Client: My target is the flagellar protein FliJ from Xanthomonadaceae: MTRSERLDPLLRVVQQRQDDAARQLAERDRAQAEQEARLEALRQYAEEYSAAPAGDATIAPALLANRIAFRAKLDAAVAQQTRVVDSVRQQTEVERVRLMLASRDTKVLEKLAASYRAEEAKVVEQRSQRELDDIGARRARGAKAKQEDVDA

My starting design is a 63-residue minibinder: PSELGRKWITLKIAASTMATSETEPDDAEGRERVYREWMAEMKRNFMEMYGLTEEDVAAIAAL

Modelled complex:
Amino acid sequence: MTRSERLDPLLRVVQQRQDDAARQLAERDRAQAEQEARLEALRQYAEEYSAAPAGDATIAPALLANRIAFRAKLDAAVAQQTRVVDSVRQQTEVERVRLMLASRDTKVLEKLAASYRAEEAKVVEQRSQRELDDIGARRARGAKAKQEDVDA
Amino acid sequence: PSELGRKWITLKIAASTMATSETEPDDAEGRERVYREWMAEMKRNFMEMYGLTEEDVAAIAAL
Repeated sequence: MTRSERLDPLLRVVQQRQDDAARQLAERDRAQAEQEARLEALRQYAEEYSAAPAGDATIAPALLANRIAFRAKLDAAVAQQTRVVDSVRQQTEVERVRLMLASRDTKVLEKLAASYRAEEAKVVEQRSQRELDDIGARRARGAKAKQEDVDA
Repeated sequence: PSELGRKWITLKIAASTMATSETEPDDAEGRERVYREWMAEMKRNFMEMYGLTEEDVAAIAAL
């Protein structure tokens, strides 16, 4: 078994880890996009609620208190969802770094395997070229001998 | 119109987000209760904002 062939099991392992990291990153990206969409929905509702007319300038004190309480609840909801988005963004970045490192590991082993294959092919080519040189030298000697006979 | 329909969907997503945020992952009953509580208040405010009746909201939700 050649040195390049002995690397094949290692290559399969690191390629699998890279593929797994890519799948995990894709899952994190989807989860992040979902949480960002949820935050946007909350922000849009909050903006519309704040922009809605007070209904009147003479709102009853009990209704004003309810409106203030709901606004506070809504603001807390936006703040909480913002923290969720920040958390999933951080998780996505962790997975992105993991994929980068796994890709680096794969590239290192692929480069080593390519180097071994090139060395192995070089040995084979050198042996073949010597064989072709020997054939050509015999043909040249035979052709020269034949040419000398004709001149006679 | 499709604009009110889109705003209704946004409201439901907002309520769903709050239900998920305020409950444990394995508490489906609590999640549904919190969702209904948020929806009741958000729906009331939606109706006030746009001068809608319950029948209007039902028609919007059916689209």

Where does it sit?

Consultant: Its first helix lies along target R38, A41, L42, Y45 and E48, reaching A77 and Q81. Its second covers target Y45, Y49, A52, F70 and K73. Every structure and binding outcome here is computed rather than measured. Each trial is compared with the parent sequence, meaning the best design so far.

Client: Is it true that the M42E variant is predicted to bind more poorly than the parent sequence?

Consultant: Yes, it is. Binder M42, on helix 2, rests against target Y45 and F70, and with glutamate no reliable pose emerges. A charge probably sits badly between those aromatic rings.

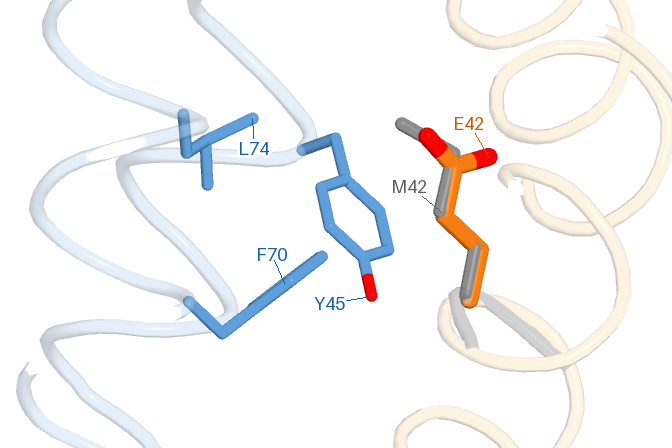
M42E overlaid on the parent pose, with the old side chain gray, the new one orange, and target Y45, F70 and L74 blue. These views use one predicted model apiece and draw its polar contacts as dashes; the discussion ignores those that don't recur across predictions.

Client: Could you say whether the binder attaches better after M42H?

Consultant: No, it is predicted to attach less well, again without a dependable pose. Histidine is polar and rigid, so both substitutions suggest that target Y45 and F70 prefer a flexible, nonpolar partner.

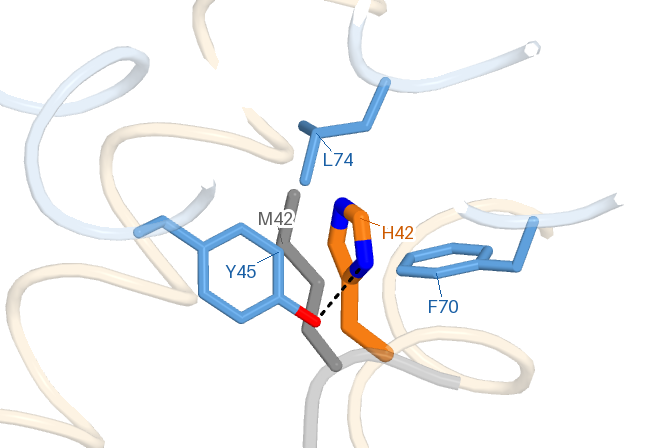
M42H beside target Y45, F70 and L74.

Client: Verdict on K7E with M49I?

Consultant: Strongly detrimental, by prediction. Binder K7, on helix 1, forms a salt bridge with target E48, while M49, on helix 2, touches target A52. The variant has no convincing placement. Repulsion between the glutamates is plausible, but this trial cannot separate the two substitutions.

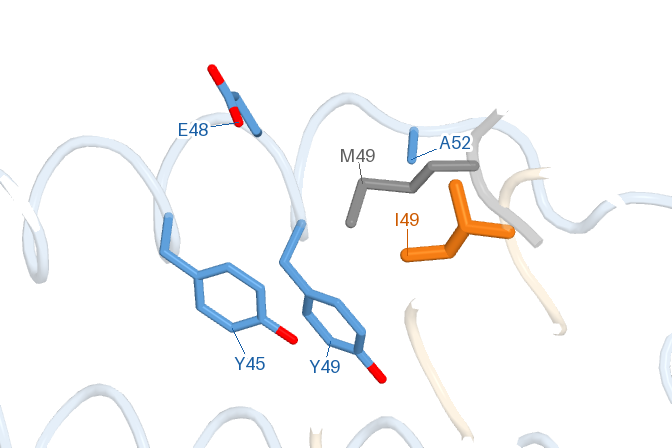
M49I beside target Y45, E48, Y49 and A52.

Client: Does the variant with E41I and M49L lose affinity?

Consultant: No, it gains predicted affinity, and both substitutions enter the parent sequence. These helix 2 positions keep their partners, target F70 for position 41 and target A52 for 49. Isoleucine may suit the phenyl ring better than glutamate does, though either change could be responsible.

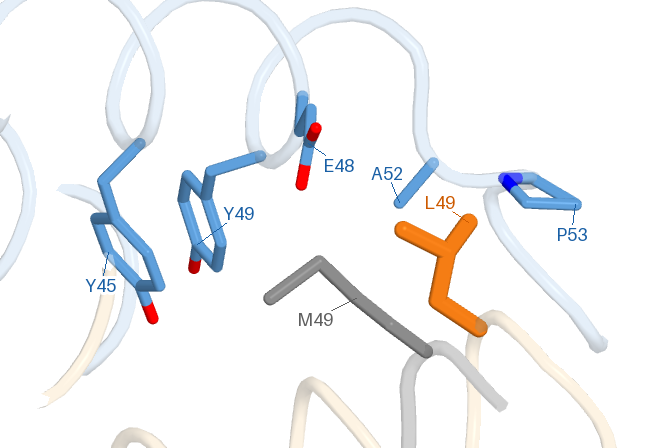
M49L beside target Y49, A52 and P53.

Client: Up, down, or flat: binding after S21L?

Consultant: Up, in the prediction, so S21L is carried forward. The serine on helix 1 only grazes target Q80, whereas leucine lies against both A77 and Q80. It probably extends the nonpolar contact at this edge of the site.

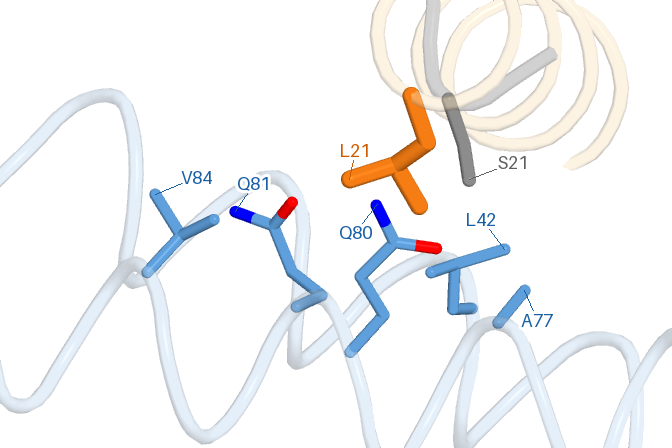
S21L beside target A77, Q80, Q81 and V84.

Client: True or false: with M42I, the binder no longer binds as well as the parent sequence.

Consultant: True, it is expected to bind less well. In this parent, M42 touches target Y45. Isoleucine reaches F70 too, but binder M18 loses target L74. Its branched shape may disturb neighboring packing, so being nonpolar seems insufficient here.

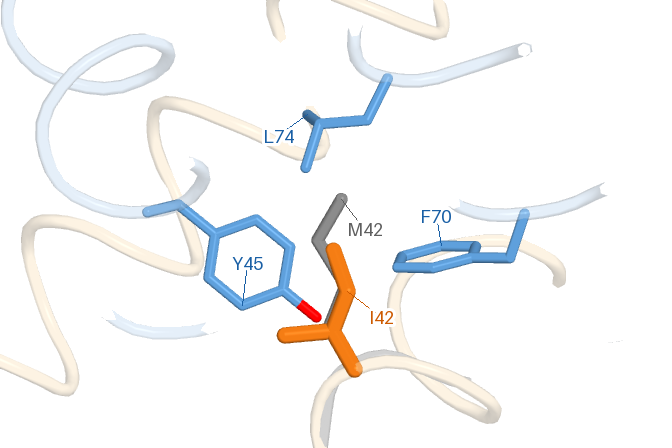
M42I beside target Y45, F70 and L74.

Client: Is it true that the I13V variant binds more poorly?

Consultant: No, predicted binding is comparable, and I13 stays. Either side chain reaches from helix 1 to target R38 and A41, suggesting that isoleucine's extra carbon adds little.

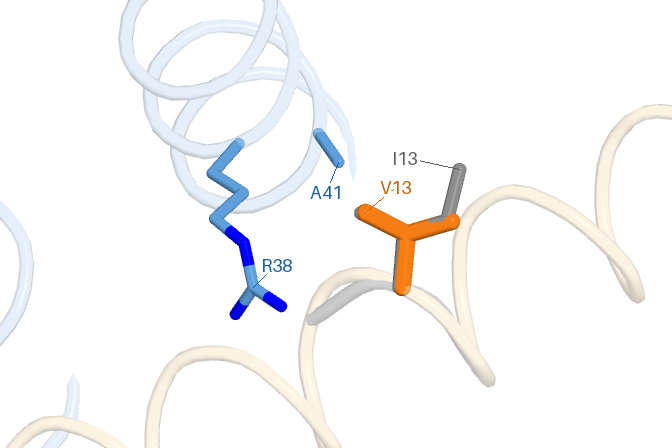
I13V beside target R38 and A41.

Client: Does the binder attach better after T17V?

Consultant: No, modelled attachment is weaker. Binder T17, on helix 1, hydrogen-bonds to target R38 and nestles against R38, L42 and Q81. Valine, similar in size but lacking the hydroxyl, loses that bond and the Q81 contact. Binder I13 and S16 also let go of target R38, and binder Y50 loses its hydrogen bond to target E48, so the cost may be distributed.

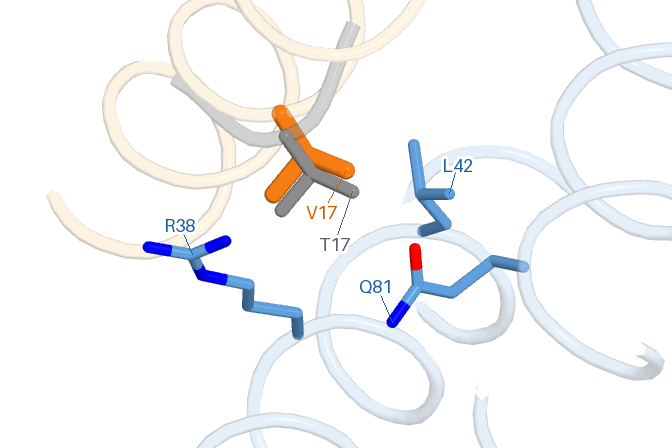
T17V beside target R38, L42 and Q81.

Client: Verdict on N45L?

Consultant: Neutral, as computed, so N45 remains. On helix 2, leucine keeps asparagine's contact with target Y49 and adds F70. Binder M18 gains target K73, and a hydrogen bond to target R38 passes from binder T17 to T20. The added contacts bring no evident benefit.

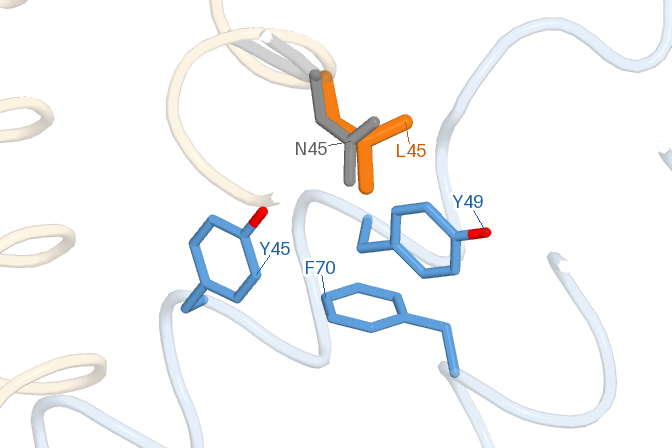
N45L beside target Y45, Y49 and F70.

Client: Does the K7M variant lose affinity?

Consultant: Yes, predicted affinity falls. Methionine still touches target E48 but cannot make lysine's salt bridge, and binder S16 loses its hydrogen bond to target R38. The positive charge appears to matter, which also fits the trial containing K7E.

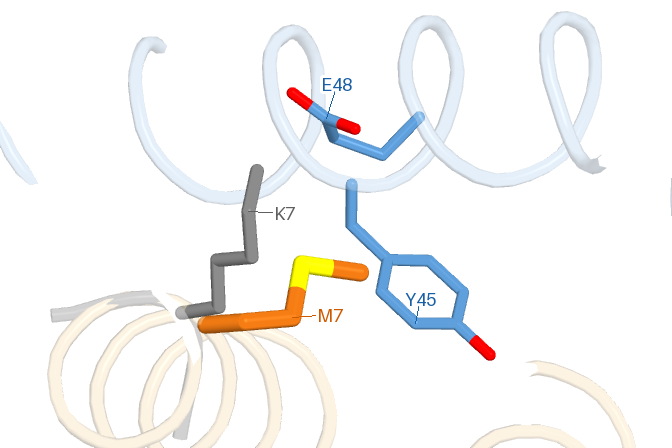
K7M beside target Y45 and E48.

Client: Up, down, or flat: binding after W38Y?

Consultant: Up, by prediction, and W38Y joins the parent sequence. On helix 2, tyrosine meets target F70 and K73 as tryptophan does. Binder M18 gains target K73, while binder A14 loses target Y45, and binder S16 and T17 lose their hydrogen bonds to target R38. The smaller ring may fit more comfortably, but the contacts do not clearly explain the gain.

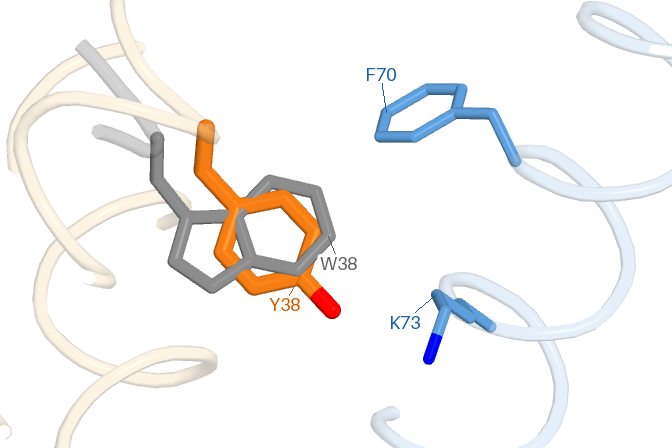
W38Y beside target F70 and K73.

Client: True or false: with K12Q and Y50H, the binder no longer binds as well.

Consultant: False, it is expected to bind about as well, and neither substitution is kept. Position 12, on helix 1, makes no lasting target contact with either residue. At 50, on helix 2, histidine preserves tyrosine's hydrogen bond to target E48, which may explain the tolerance.

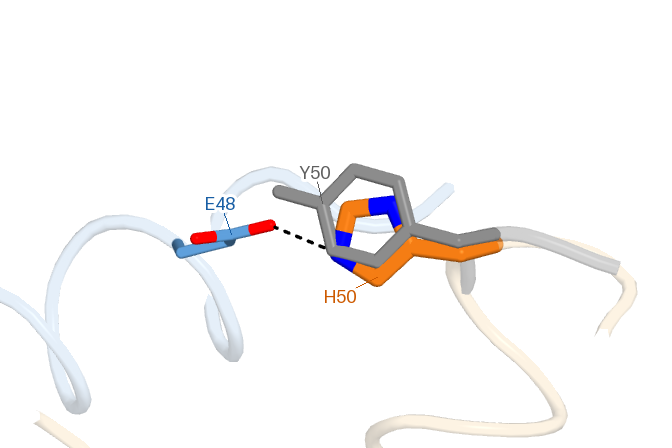
Y50H beside target E48.

Client: Is it true that the T17Y variant binds more poorly?

Consultant: Yes, that is the prediction. Tyrosine keeps target R38 and L42 but trades Q81 for A41. Binder T10 and I13 lose target A41, and I13 also loses R38, although binder T10 and A14 gain target Y45. The bulky ring probably displaces its neighbors.

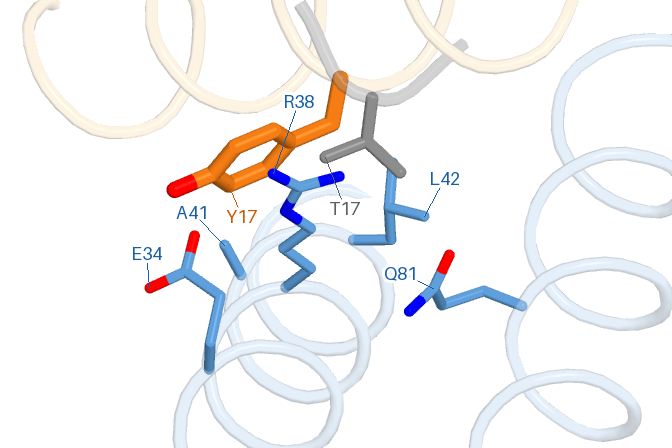
T17Y beside target R38, A41, L42 and Q81.

Client: Could you say whether attachment improves after N45Q?

Consultant: No, modelled attachment is about as before, so the parent sequence stands. Glutamine retains the hydrogen bond to target Y45 and the contact with Y49, and both it and binder M18 gain target F70. As with leucine, reaching that ring from here seems to add little.

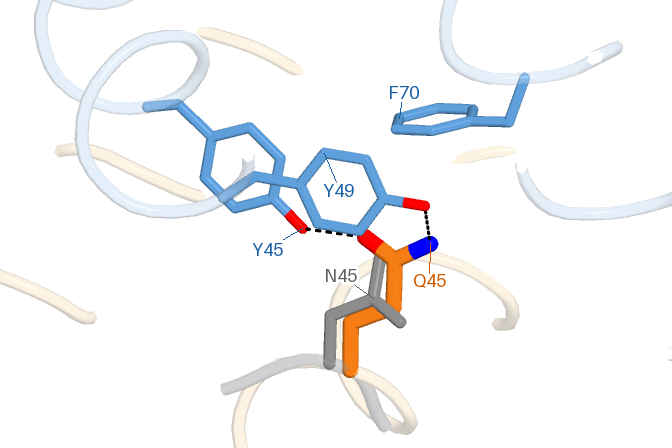
N45Q beside target Y45, Y49 and F70.

Client: Verdict on Y38E with Y50V?

Consultant: Strongly detrimental to predicted binding. Binder position 38 exchanges its packing against target F70 and K73 for a salt bridge to K73. Target E48 loses both its hydrogen bond from binder Y50 and its salt bridge with binder K7. New contacts from binder A14 to target A41 and binder M18 to target F70 apparently cannot compensate. Either substitution could carry the cost.

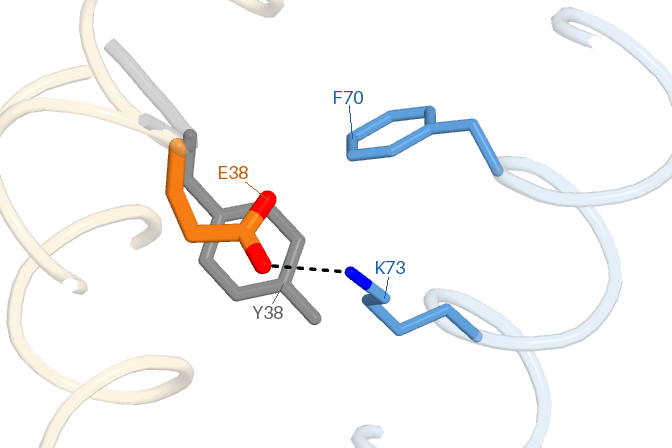
Y38E beside target F70 and K73.

Client: Does the M18E variant lose affinity?

Consultant: Yes, the predicted loss is large. Binder M18, on helix 1, sits among target L42, K73, L74 and A77, and the glutamate variant finds no trustworthy pose. Burying a charge in this mostly nonpolar patch is likely costly, even with a lysine nearby.

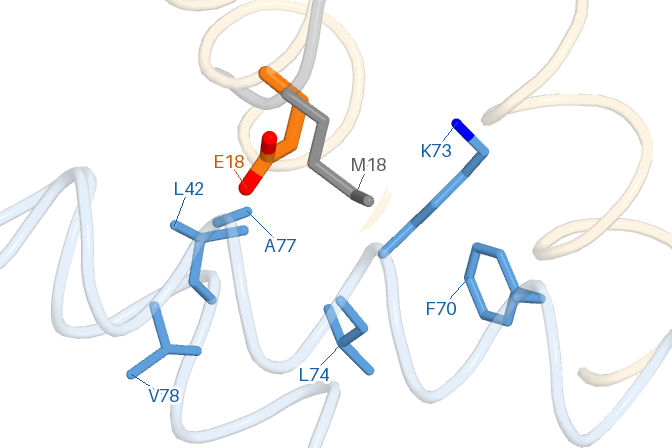
M18E overlaid on the parent pose, beside target L42, K73, L74 and A77.

Client: Up, down, or flat: binding after A14M with T17D?

Consultant: Far down, as computed. Both helix 1 positions touch target L42 in the parent, and T17 also meets target R38 and Q81. The variant cannot be placed with confidence. Methionine may crowd the interface, or aspartate may resist burial, but their effects are not separated.

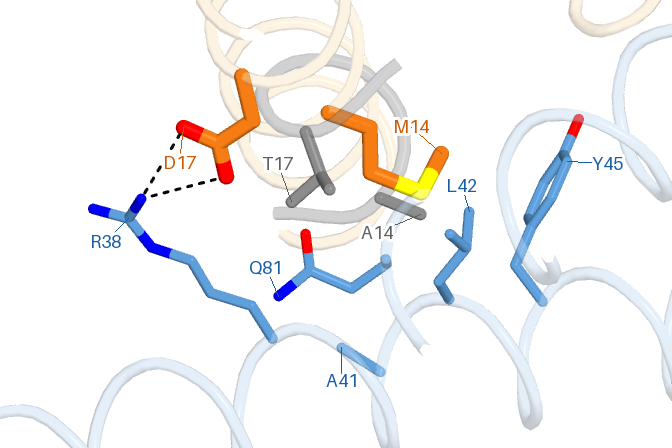
A14M and T17D beside target R38, A41, L42, Y45 and Q81.

Client: Which design ranks best overall?

Consultant: The one carrying S21L, W38Y, E41I and M49L, which has a confidently modelled interface and is predicted to bind far better than the start: PSELGRKWITLKIAASTMATLETEPDDAEGRERVYREYMAIMKRNFMELYGLTEEDVAAIAAL

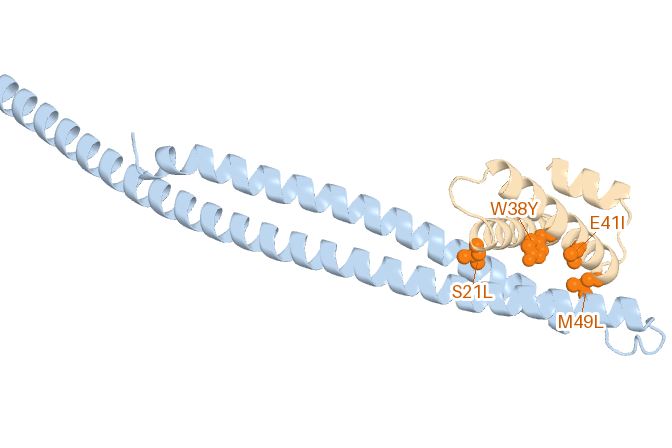
The final complex, with the target pale blue, the binder pale orange and the side chains that differ from the start as orange spheres.

Client: What does this target want from a binder?

Consultant: The predictions favor a nonpolar core, with flexible methionines at binder 18 and 42 against target L42, L74, Y45 and F70. Around it, they favor leucine at 21 against target A77 and Q80, tyrosine over tryptophan at 38 against target F70 and K73, and binder I41 with L49, supported only as a pair.

They also favor lysine at binder 7, and possibly a hydrogen-bond donor at 50, both facing target E48. Threonine is preferred at 17, perhaps for its fit against target Q81, since its hydrogen bond to target R38 is absent from the best design. Binder positions 12, 13 and 45 tolerate the substitutions tried. The predictions argue against acidic residues in the core, histidine or isoleucine at 42, bulk at 17 and removing the positive charge at 7.